Engineer: This site mixes oily helical side chains with charged groups and exposed backbone, so a binder has to displace water without stranding polar atoms. The target is a bacterial T6SS transcription factor RovC-like DNA binding domain-containing protein, and the binder is a nanobody.

Target sequence: MSLSGAPSKDTSLVSPSNSLPIKDVAPSEPHVTEYDREHITIYLRLLDAAEDKASWEEAAQIVLGIDPAREPERARRAHETHLARARWLSAKGYRDLLREG

Starting nanobody: QWQLVESGGGLVQAGGSLRLSCTASGRTISTYVMGWYRQTAGNEREWVAYINTGGDTDYADSVKGRFTISRDNAKNTVYLQMNSLKPEDTAVYYCAAARFAILIASGNPEKISWGQGTPVTVSS

The predicted pose of the binder on its target:
Amino acid sequence: MSLSGAPSKDTSLVSPSNSLPIKDVAPSEPHVTEYDREHITIYLRLLDAAEDKASWEEAAQIVLGIDPAREPERARRAHETHLARARWLSAKGYRDLLREG
Amino acid sequence: QWQLVESGGGLVQAGGSLRLSCTASGRTISTYVMGWYRQTAGNEREWVAYINTGGDTDYADSVKGRFTISRDNAKNTVYLQMNSLKPEDTAVYYCAAARFAILIASGNPEKISWGQGTPVTVSS
Repeated sequence: MSLSGAPSKDTSLVSPSNSLPIKDVAPSEPHVTEYDREHITIYLRLLDAAEDKASWEEAAQIVLGIDPAREPERARRAHETHLARARWLSAKGYRDLLREG
Repeated sequence: QWQLVESGGGLVQAGGSLRLSCTASGRTISTYVMGWYRQTAGNEREWVAYINTGGDTDYADSVKGRFTISRDNAKNTVYLQMNSLKPEDTAVYYCAAARFAILIASGNPEKISWGQGTPVTVSS
């Protein structure tokens, strides 16, 4: 049994004028979060960039929208945590992603 | 360019076994969830199995206990061992790759890389 996924469209986590808001630090919870489900495309793009040997600076700029020249510590931390989260997510099963009971 | 090439299909008697292989080129499978789909004439592709990057597997109810998916990252190859085959297993079998299991299992075709397919016929 899957949990009914989305609440009725709660706009507090989604910006209609931009891509979904990105936290400076990705989740570290031991289970999949709503932030994770909402950012699957960002995680996918980070994994593709890593496969293509992009630098962390390029990935932070292009995928996360954080300028590494202006905010190097923020960009590096956001890239590092989101890429690690993406790798962790790639090892989760379909049922884990749905929080089956 | 990344390509997935299936092999091992063919004609087999009911109760028999086949082993399908899917070899990737252009990228390594080690960071991908790999899976198998199948399609009968006139129907949509049906998910069969996946194996994620950590080695965890899941199967459609119709094949549990009879089919086993496995991966050999060193050979860049994923396998589907099909035992106790039934005429209902007759289909074209497609290899699939995606970054996450939810993309494979939900059938989001835009985020899945597909092979060409290998036909399997199970005669009664």

Analyst: All structures and binding outcomes here are computed, with no experiment behind them. Numbering runs sequentially along each chain and follows no antibody scheme.

Engineer: The first round makes R27→Y in CDR1 and L103→H in CDR3. R27 lies against target E51 and forms a salt bridge with target D52, while L103 grazes target L44. What happens to predicted affinity?

Analyst: It falls sharply, and the variant has no reliable placement on the target. Losing the salt bridge or putting a polar ring near a leucine could each be responsible. The starting design remains the current lead.

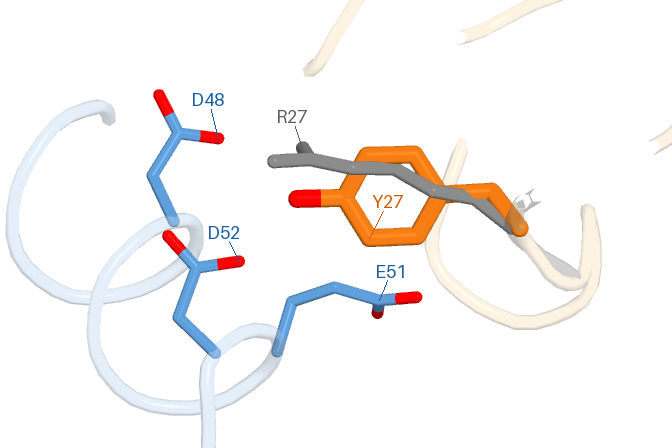
R27→Y overlaid on the earlier pose, with the old side chain in gray, the new one in orange and target D48, E51 and D52 in blue. Throughout, dashed lines are the polar contacts of just the one model drawn; some don't hold up in repeat predictions, and the text doesn't count them.

Engineer: Take D56→Y with F100→W. D56 in CDR2 brushes target A91, and F100 in CDR3 sits in a pocket of target I40, Y43, L44, L47, L89 and S90. Is this variant predicted to bind less well?

Analyst: Yes, much less well, with no dependable binding geometry. Tryptophan may be too bulky for the pocket, though its effect cannot be separated from that of D56→Y.

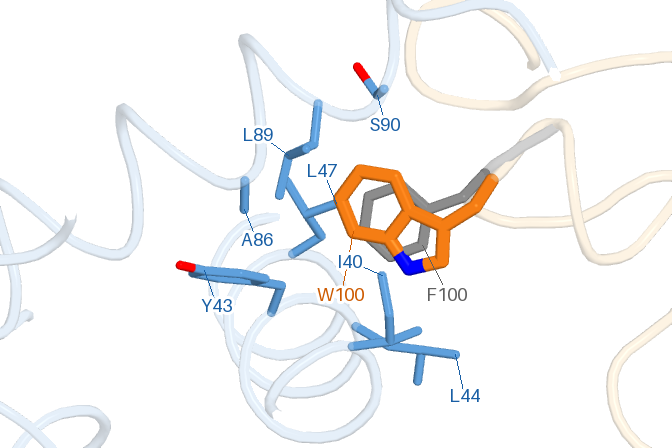
F100→W overlaid on the earlier pose, among target I40, Y43, L44, L47 and L89.

Engineer: Now Y32→H and F100→L. Y32 has no lasting contact, and F100 occupies the pocket. True or false: predicted binding is weaker than the current lead's.

Analyst: True, it is predicted to be weaker, and the new contacts are uncertain. Leucine is hydrophobic but probably fills less of the pocket. Y32→H may also contribute.

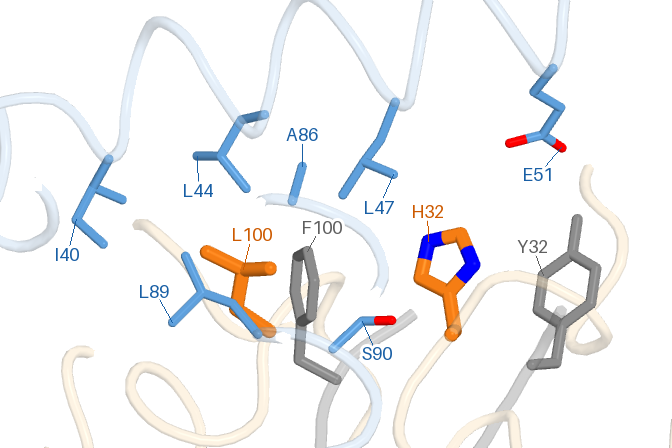
F100→L and Y32→H, with target I40, L44, L47, E51 and L89.

Engineer: If you tried F100→K alone, replacing the ring between those target leucines, what would you anticipate?

Analyst: A steep decline in predicted binding. No convincing complex emerges, likely because burying a charged amine among hydrocarbon side chains is costly.

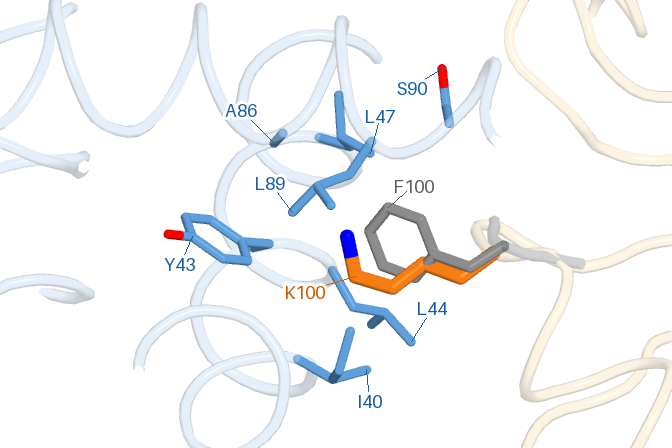
F100→K overlaid on the earlier pose, among target I40, Y43, L44, L47 and L89.

Engineer: Binder I102 in CDR3 rests against target Y94 and L97. Report the expected outcome of I102→Y.

Analyst: Likely comparable to the current lead, so it is not kept. The tyrosine retains only target L97. Binder F100 gains target A86, but binder R27 loses target E51 and D52, and binder T53 loses a hydrogen bond to target S90. These changes may roughly cancel.

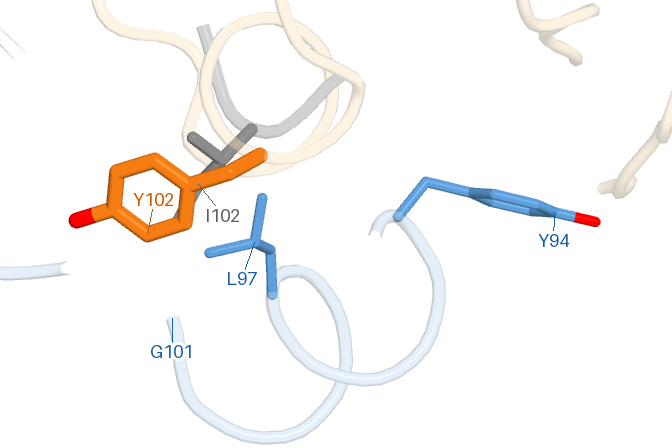
I102→Y beside target Y94 and L97.

Engineer: Consider N52→S with E110→D. N52 in CDR2 touches target A91 and hydrogen-bonds to its backbone, while E110 in CDR3 has no regular target partner. Up, down or flat for predicted binding?

Analyst: Far up, and both substitutions enter the current lead. S52 keeps the same contacts, and D110 still has none that persist. Binder Y32 gains a hydrogen bond to target E51, binder R99's backbone gains one to target S90, and F100 reaches target A86. Hydrogen bonds from T53 to target S90 and from R99 to target L47 drop out, as does I102's contact with target L97. The smaller serine may let the loops seat better, but neither substitution is tested alone.

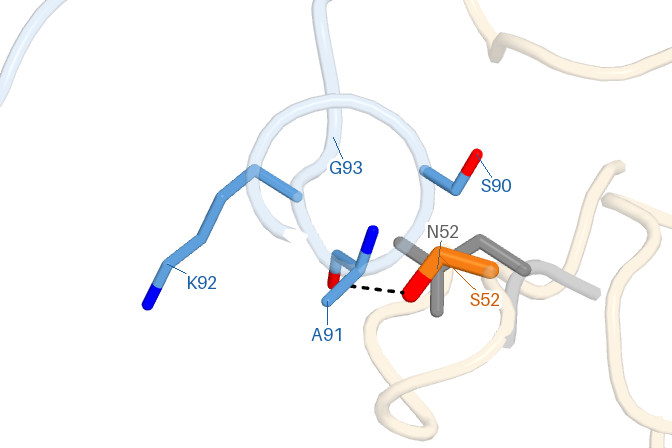
N52→S beside target S90, A91, K92 and G93.

Engineer: Next come Y50→L and L103→S. Y50 in CDR2 meets target G93 and hydrogen-bonds to target Y94's backbone, while L103 skims target I40 and L44. What happens to predicted affinity?

Analyst: It holds steady, and the current lead stays. L50 only grazes target G93 and Y94, and S103 makes no lasting contact. Binder D58 picks up a hydrogen bond to target Y94's backbone, which may compensate.

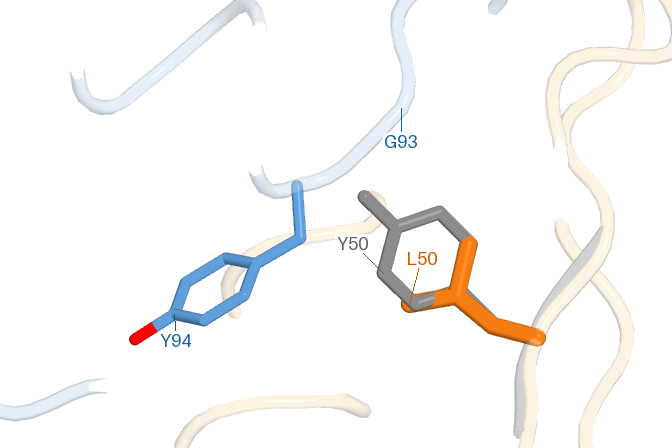
Y50→L near target G93 and Y94, with the old binder overlaid on the new pose.

Engineer: Binder Y59 in CDR2 has no persistent target contact. Is the Y59→N variant expected to bind less well?

Analyst: No, about as well, and it is not carried forward. N59 also stays off the target, which probably explains the tolerance, although binder I102 regains target L97.

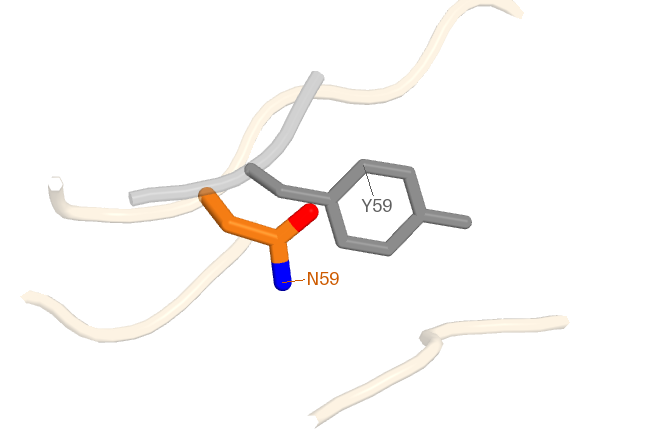
Y59→N, with no target residue near enough to draw.

Engineer: Take G54→N with A105→T. G54 in CDR2 lightly touches target S90 and A91, and A105 in CDR3 has no stable contact in the current lead. True or false: modelled binding weakens.

Analyst: True, it weakens in the model. Yet N54 touches target A91 and hydrogen-bonds to its backbone, and T105 meets target Y94. These added contacts do not explain the decline.

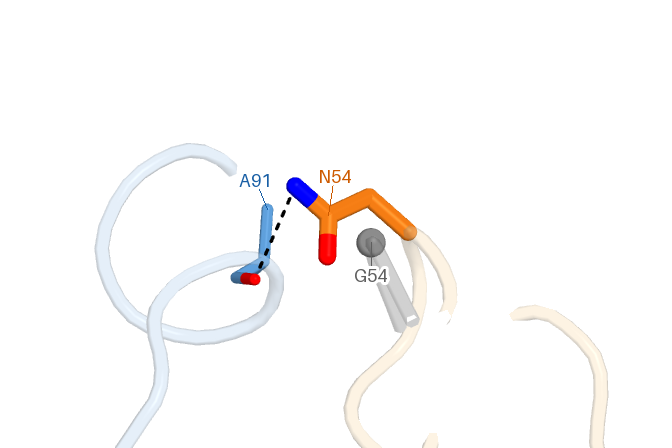
G54→N beside target A91.

Engineer: Binder I102 now leans on target Y94 alone. If you tried I102→F, what would you anticipate?

Analyst: An improvement in predicted binding, so F102 joins the current lead. Its ring spans target I40, Y94 and L97, plausibly burying more hydrophobic surface. Tyrosine brings no such gain in the starting design, perhaps because its hydroxyl suits this patch poorly.

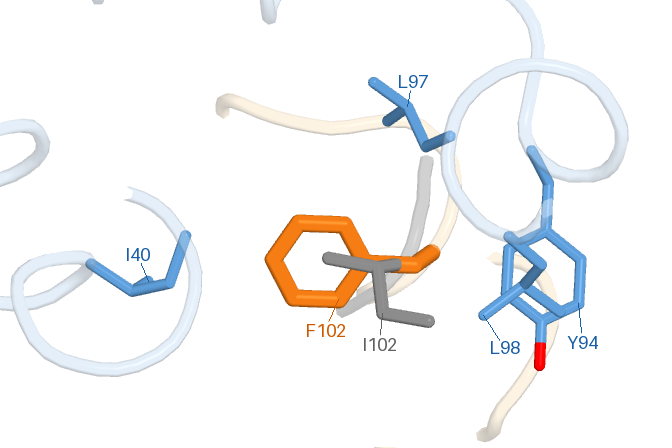
I102→F among target I40, Y94, L97 and L98.

Engineer: Now S52→H and A101→V. S52 touches and hydrogen-bonds to target A91, and binder A101 lies against target G93 and Y94. Report the expected outcome.

Analyst: Likely severely impaired. The nanobody shifts, with H52 meeting target Y94 and V101 meeting target Y94 and L98. Binder T31 replaces Y32 as a hydrogen-bond partner of target E51, and binder Y50 loses target G93. Either larger side chain could be crowding a close approach.

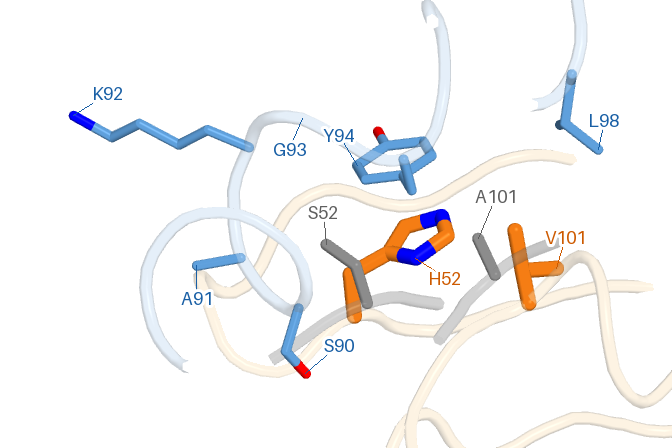
A101→V and S52→H, with target A91, G93, Y94 and L98.

Engineer: F100→I replaces the ring that contacts target I40, Y43, L44, L47, L89 and S90. Up, down or flat for computed binding?

Analyst: Far down. Isoleucine keeps only target L44 and L89, suggesting that a short, branched chain cannot fill the pocket. Binder R27 and Y32 lose interactions with target E51, and new contacts from binder T31, V33 and L103 apparently cannot compensate.

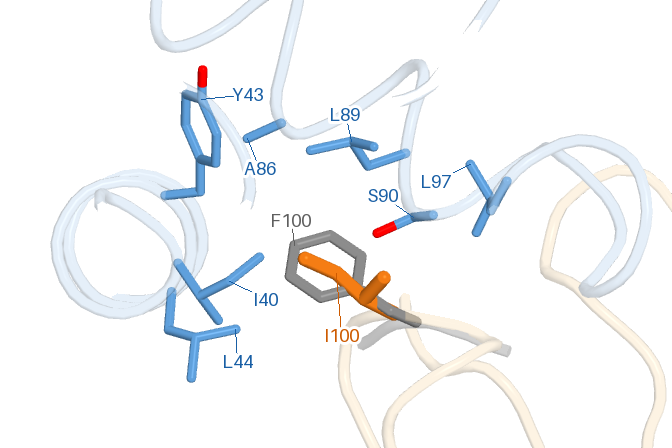
F100→I among target I40, Y43, L44, L89 and S90.

Engineer: In the current lead, binder A105 touches target Y94. What happens to predicted affinity with A105→V?

Analyst: It rises, and V105 is carried forward. The partner is still target Y94, so the extra methyl groups probably cover its ring more fully.

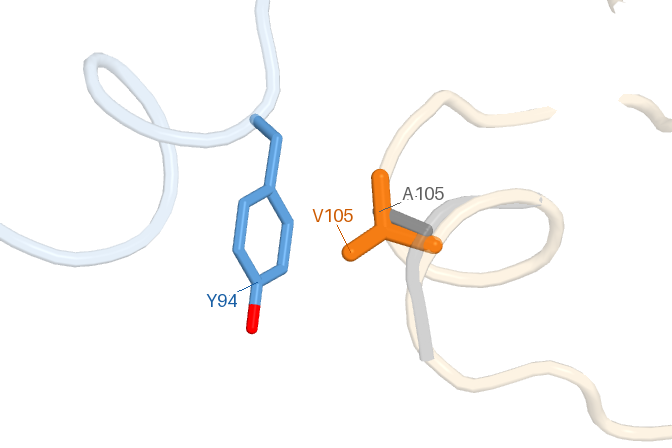
A105→V beside target Y94.

Engineer: Binder S52 sits against target A91 and bonds to its backbone. Is the S52→Q variant predicted to bind less well?

Analyst: Yes, far less well. Glutamine touches target A91 but loses the hydrogen bond. Binder Y50 loses its hold on target G93 and Y94, and binder D56 loses a bond to target G93's backbone. Together with the asparagine and histidine results, this suggests that the space suits a small side chain.

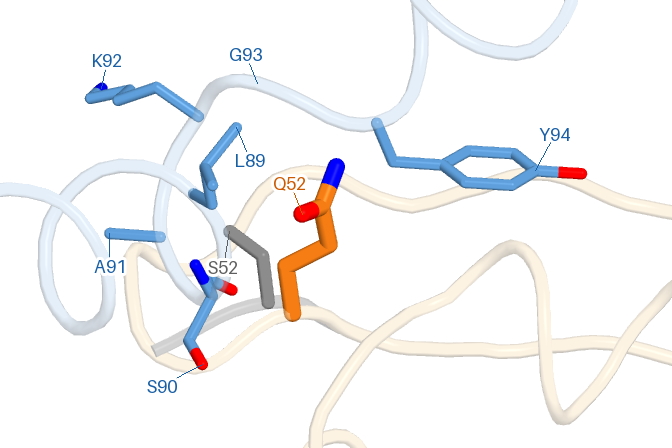
S52→Q beside target S90, A91, G93 and Y94.

Engineer: Binder R99 in CDR3 lies along target L44 and L47, forms a salt bridge with target D48 and hydrogen-bonds to target L47's backbone. Its own backbone bonds to target S90. True or false: R99→P weakens predicted binding.

Analyst: True, and greatly, leaving no trustworthy placement. Proline lacks the charge, the reach and the backbone NH, and it may also distort the loop that presents F100.

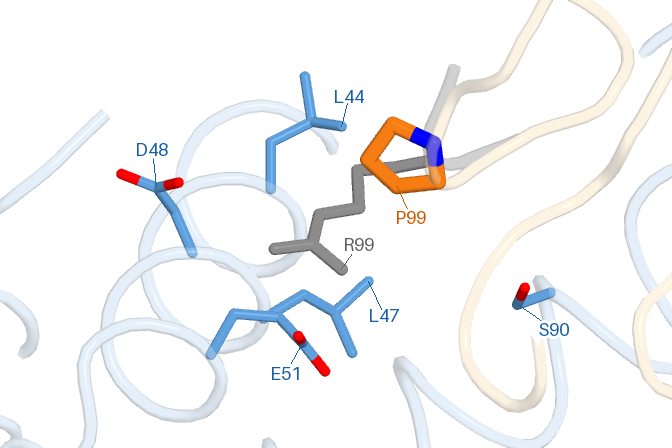
R99→P with target L44, L47, D48, E51 and S90.

Engineer: F100→Y adds a hydroxyl to the ring in the target's hydrophobic pocket. What would you anticipate?

Analyst: A large decline in predicted binding, with contacts too uncertain to describe. The pocket may offer neither room nor a hydrogen-bond partner for that hydroxyl.

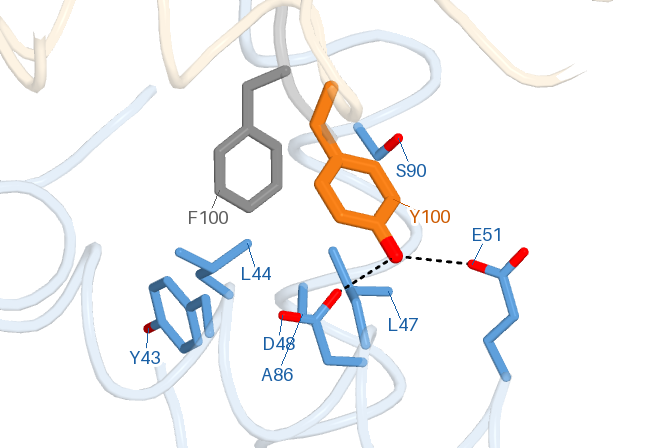
F100→Y with target Y43, L44, L47, A86 and S90.

Engineer: Binder V105 rests on target Y94. Report the expected outcome of V105→L.

Analyst: Likely comparable, so valine stays. Leucine keeps the same partner, while binder G54 gains a backbone hydrogen bond with target A91 and binder D56 meets target G93. Valine may already cover the useful surface.

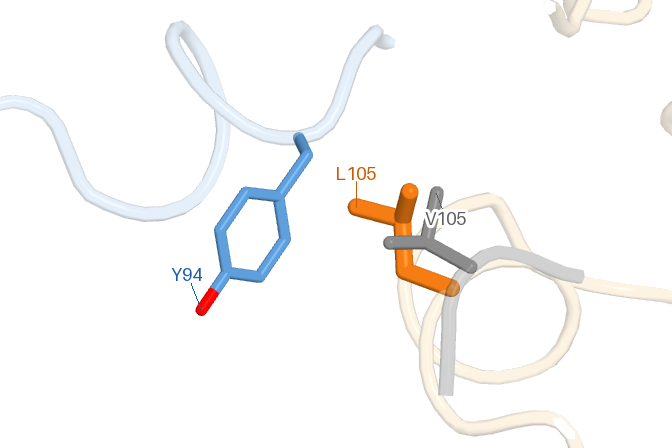
V105→L beside target Y94.

Engineer: Consider G54→K with R99→H. G54 brushes target S90 and A91, while R99 engages target L44, L47, D48 and S90. Up, down or flat for predicted binding?

Analyst: Far down, without a credible bound arrangement. Histidine is shorter and mostly neutral, so it probably cannot replace arginine's salt bridge, but the lysine may share the blame.

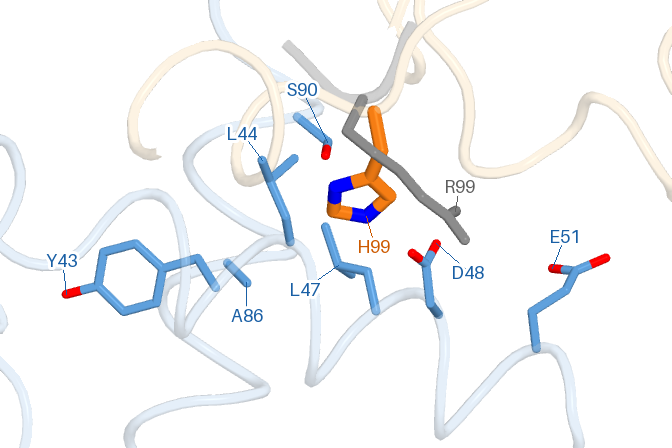
R99→H overlaid on the earlier pose, near target L44, L47, D48 and S90.

Engineer: Take T28→M with F100→Y. T28 in CDR1 just reaches target E51, and F100 fills the pocket. What happens to predicted affinity?

Analyst: It falls steeply, and the nanobody's position is unresolved. F100→Y does the same alone, so the hydroxyl is the likely cause, and methionine offers no evident rescue.

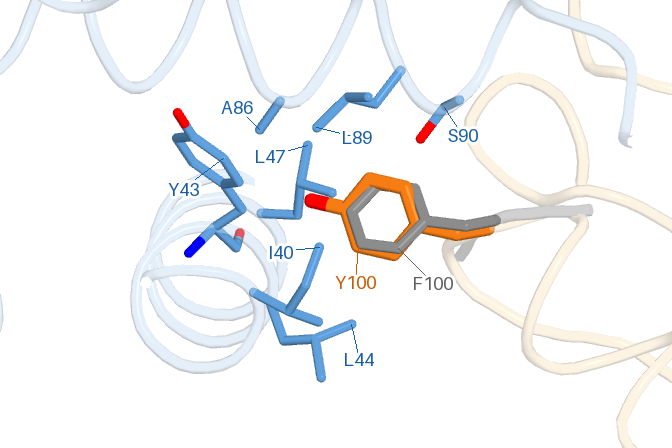
F100→Y overlaid on the earlier pose, among target I40, Y43, L44, L47 and L89.

Engineer: Which design comes out best overall?

Analyst: The one carrying N52→S, I102→F, A105→V and E110→D. It is predicted to bind far better than the start, with a confidently modelled interface.

Final nanobody: QWQLVESGGGLVQAGGSLRLSCTASGRTISTYVMGWYRQTAGNEREWVAYISTGGDTDYADSVKGRFTISRDNAKNTVYLQMNSLKPEDTAVYYCAAARFAFLIVSGNPDKISWGQGTPVTVSS

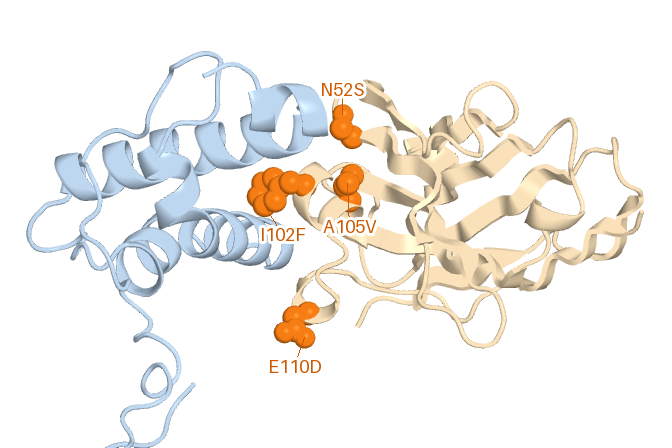
The final complex, with the target in pale blue, the binder in pale orange and the side chains that differ from the start as orange spheres.

Engineer: What does this target want from a binder?

Analyst: The predictions favor phenylalanine at binder position 100, in the pocket of target I40, Y43, L44, L47, L89 and S90. Beside it they favor arginine at 99, which crosses the target's leucines and pairs with target D48. The patch around target Y94 is best served by phenylalanine at binder 102 and valine or leucine at 105.

In CDR2, they favor a small hydrogen-bonding serine at 52, with binder Y50, T53 and D56 also bonding to the target backbone between S90 and Y94. Binder positions 50, 59 and 103 appear to tolerate some change. Keeping binder R27, G54 and A101 is prudent, although that evidence comes only from paired substitutions.

The predictions argue against a long side chain at 52, the loss of arginine at 99, and an aliphatic, charged, hydroxylated or probably bulkier replacement for F100.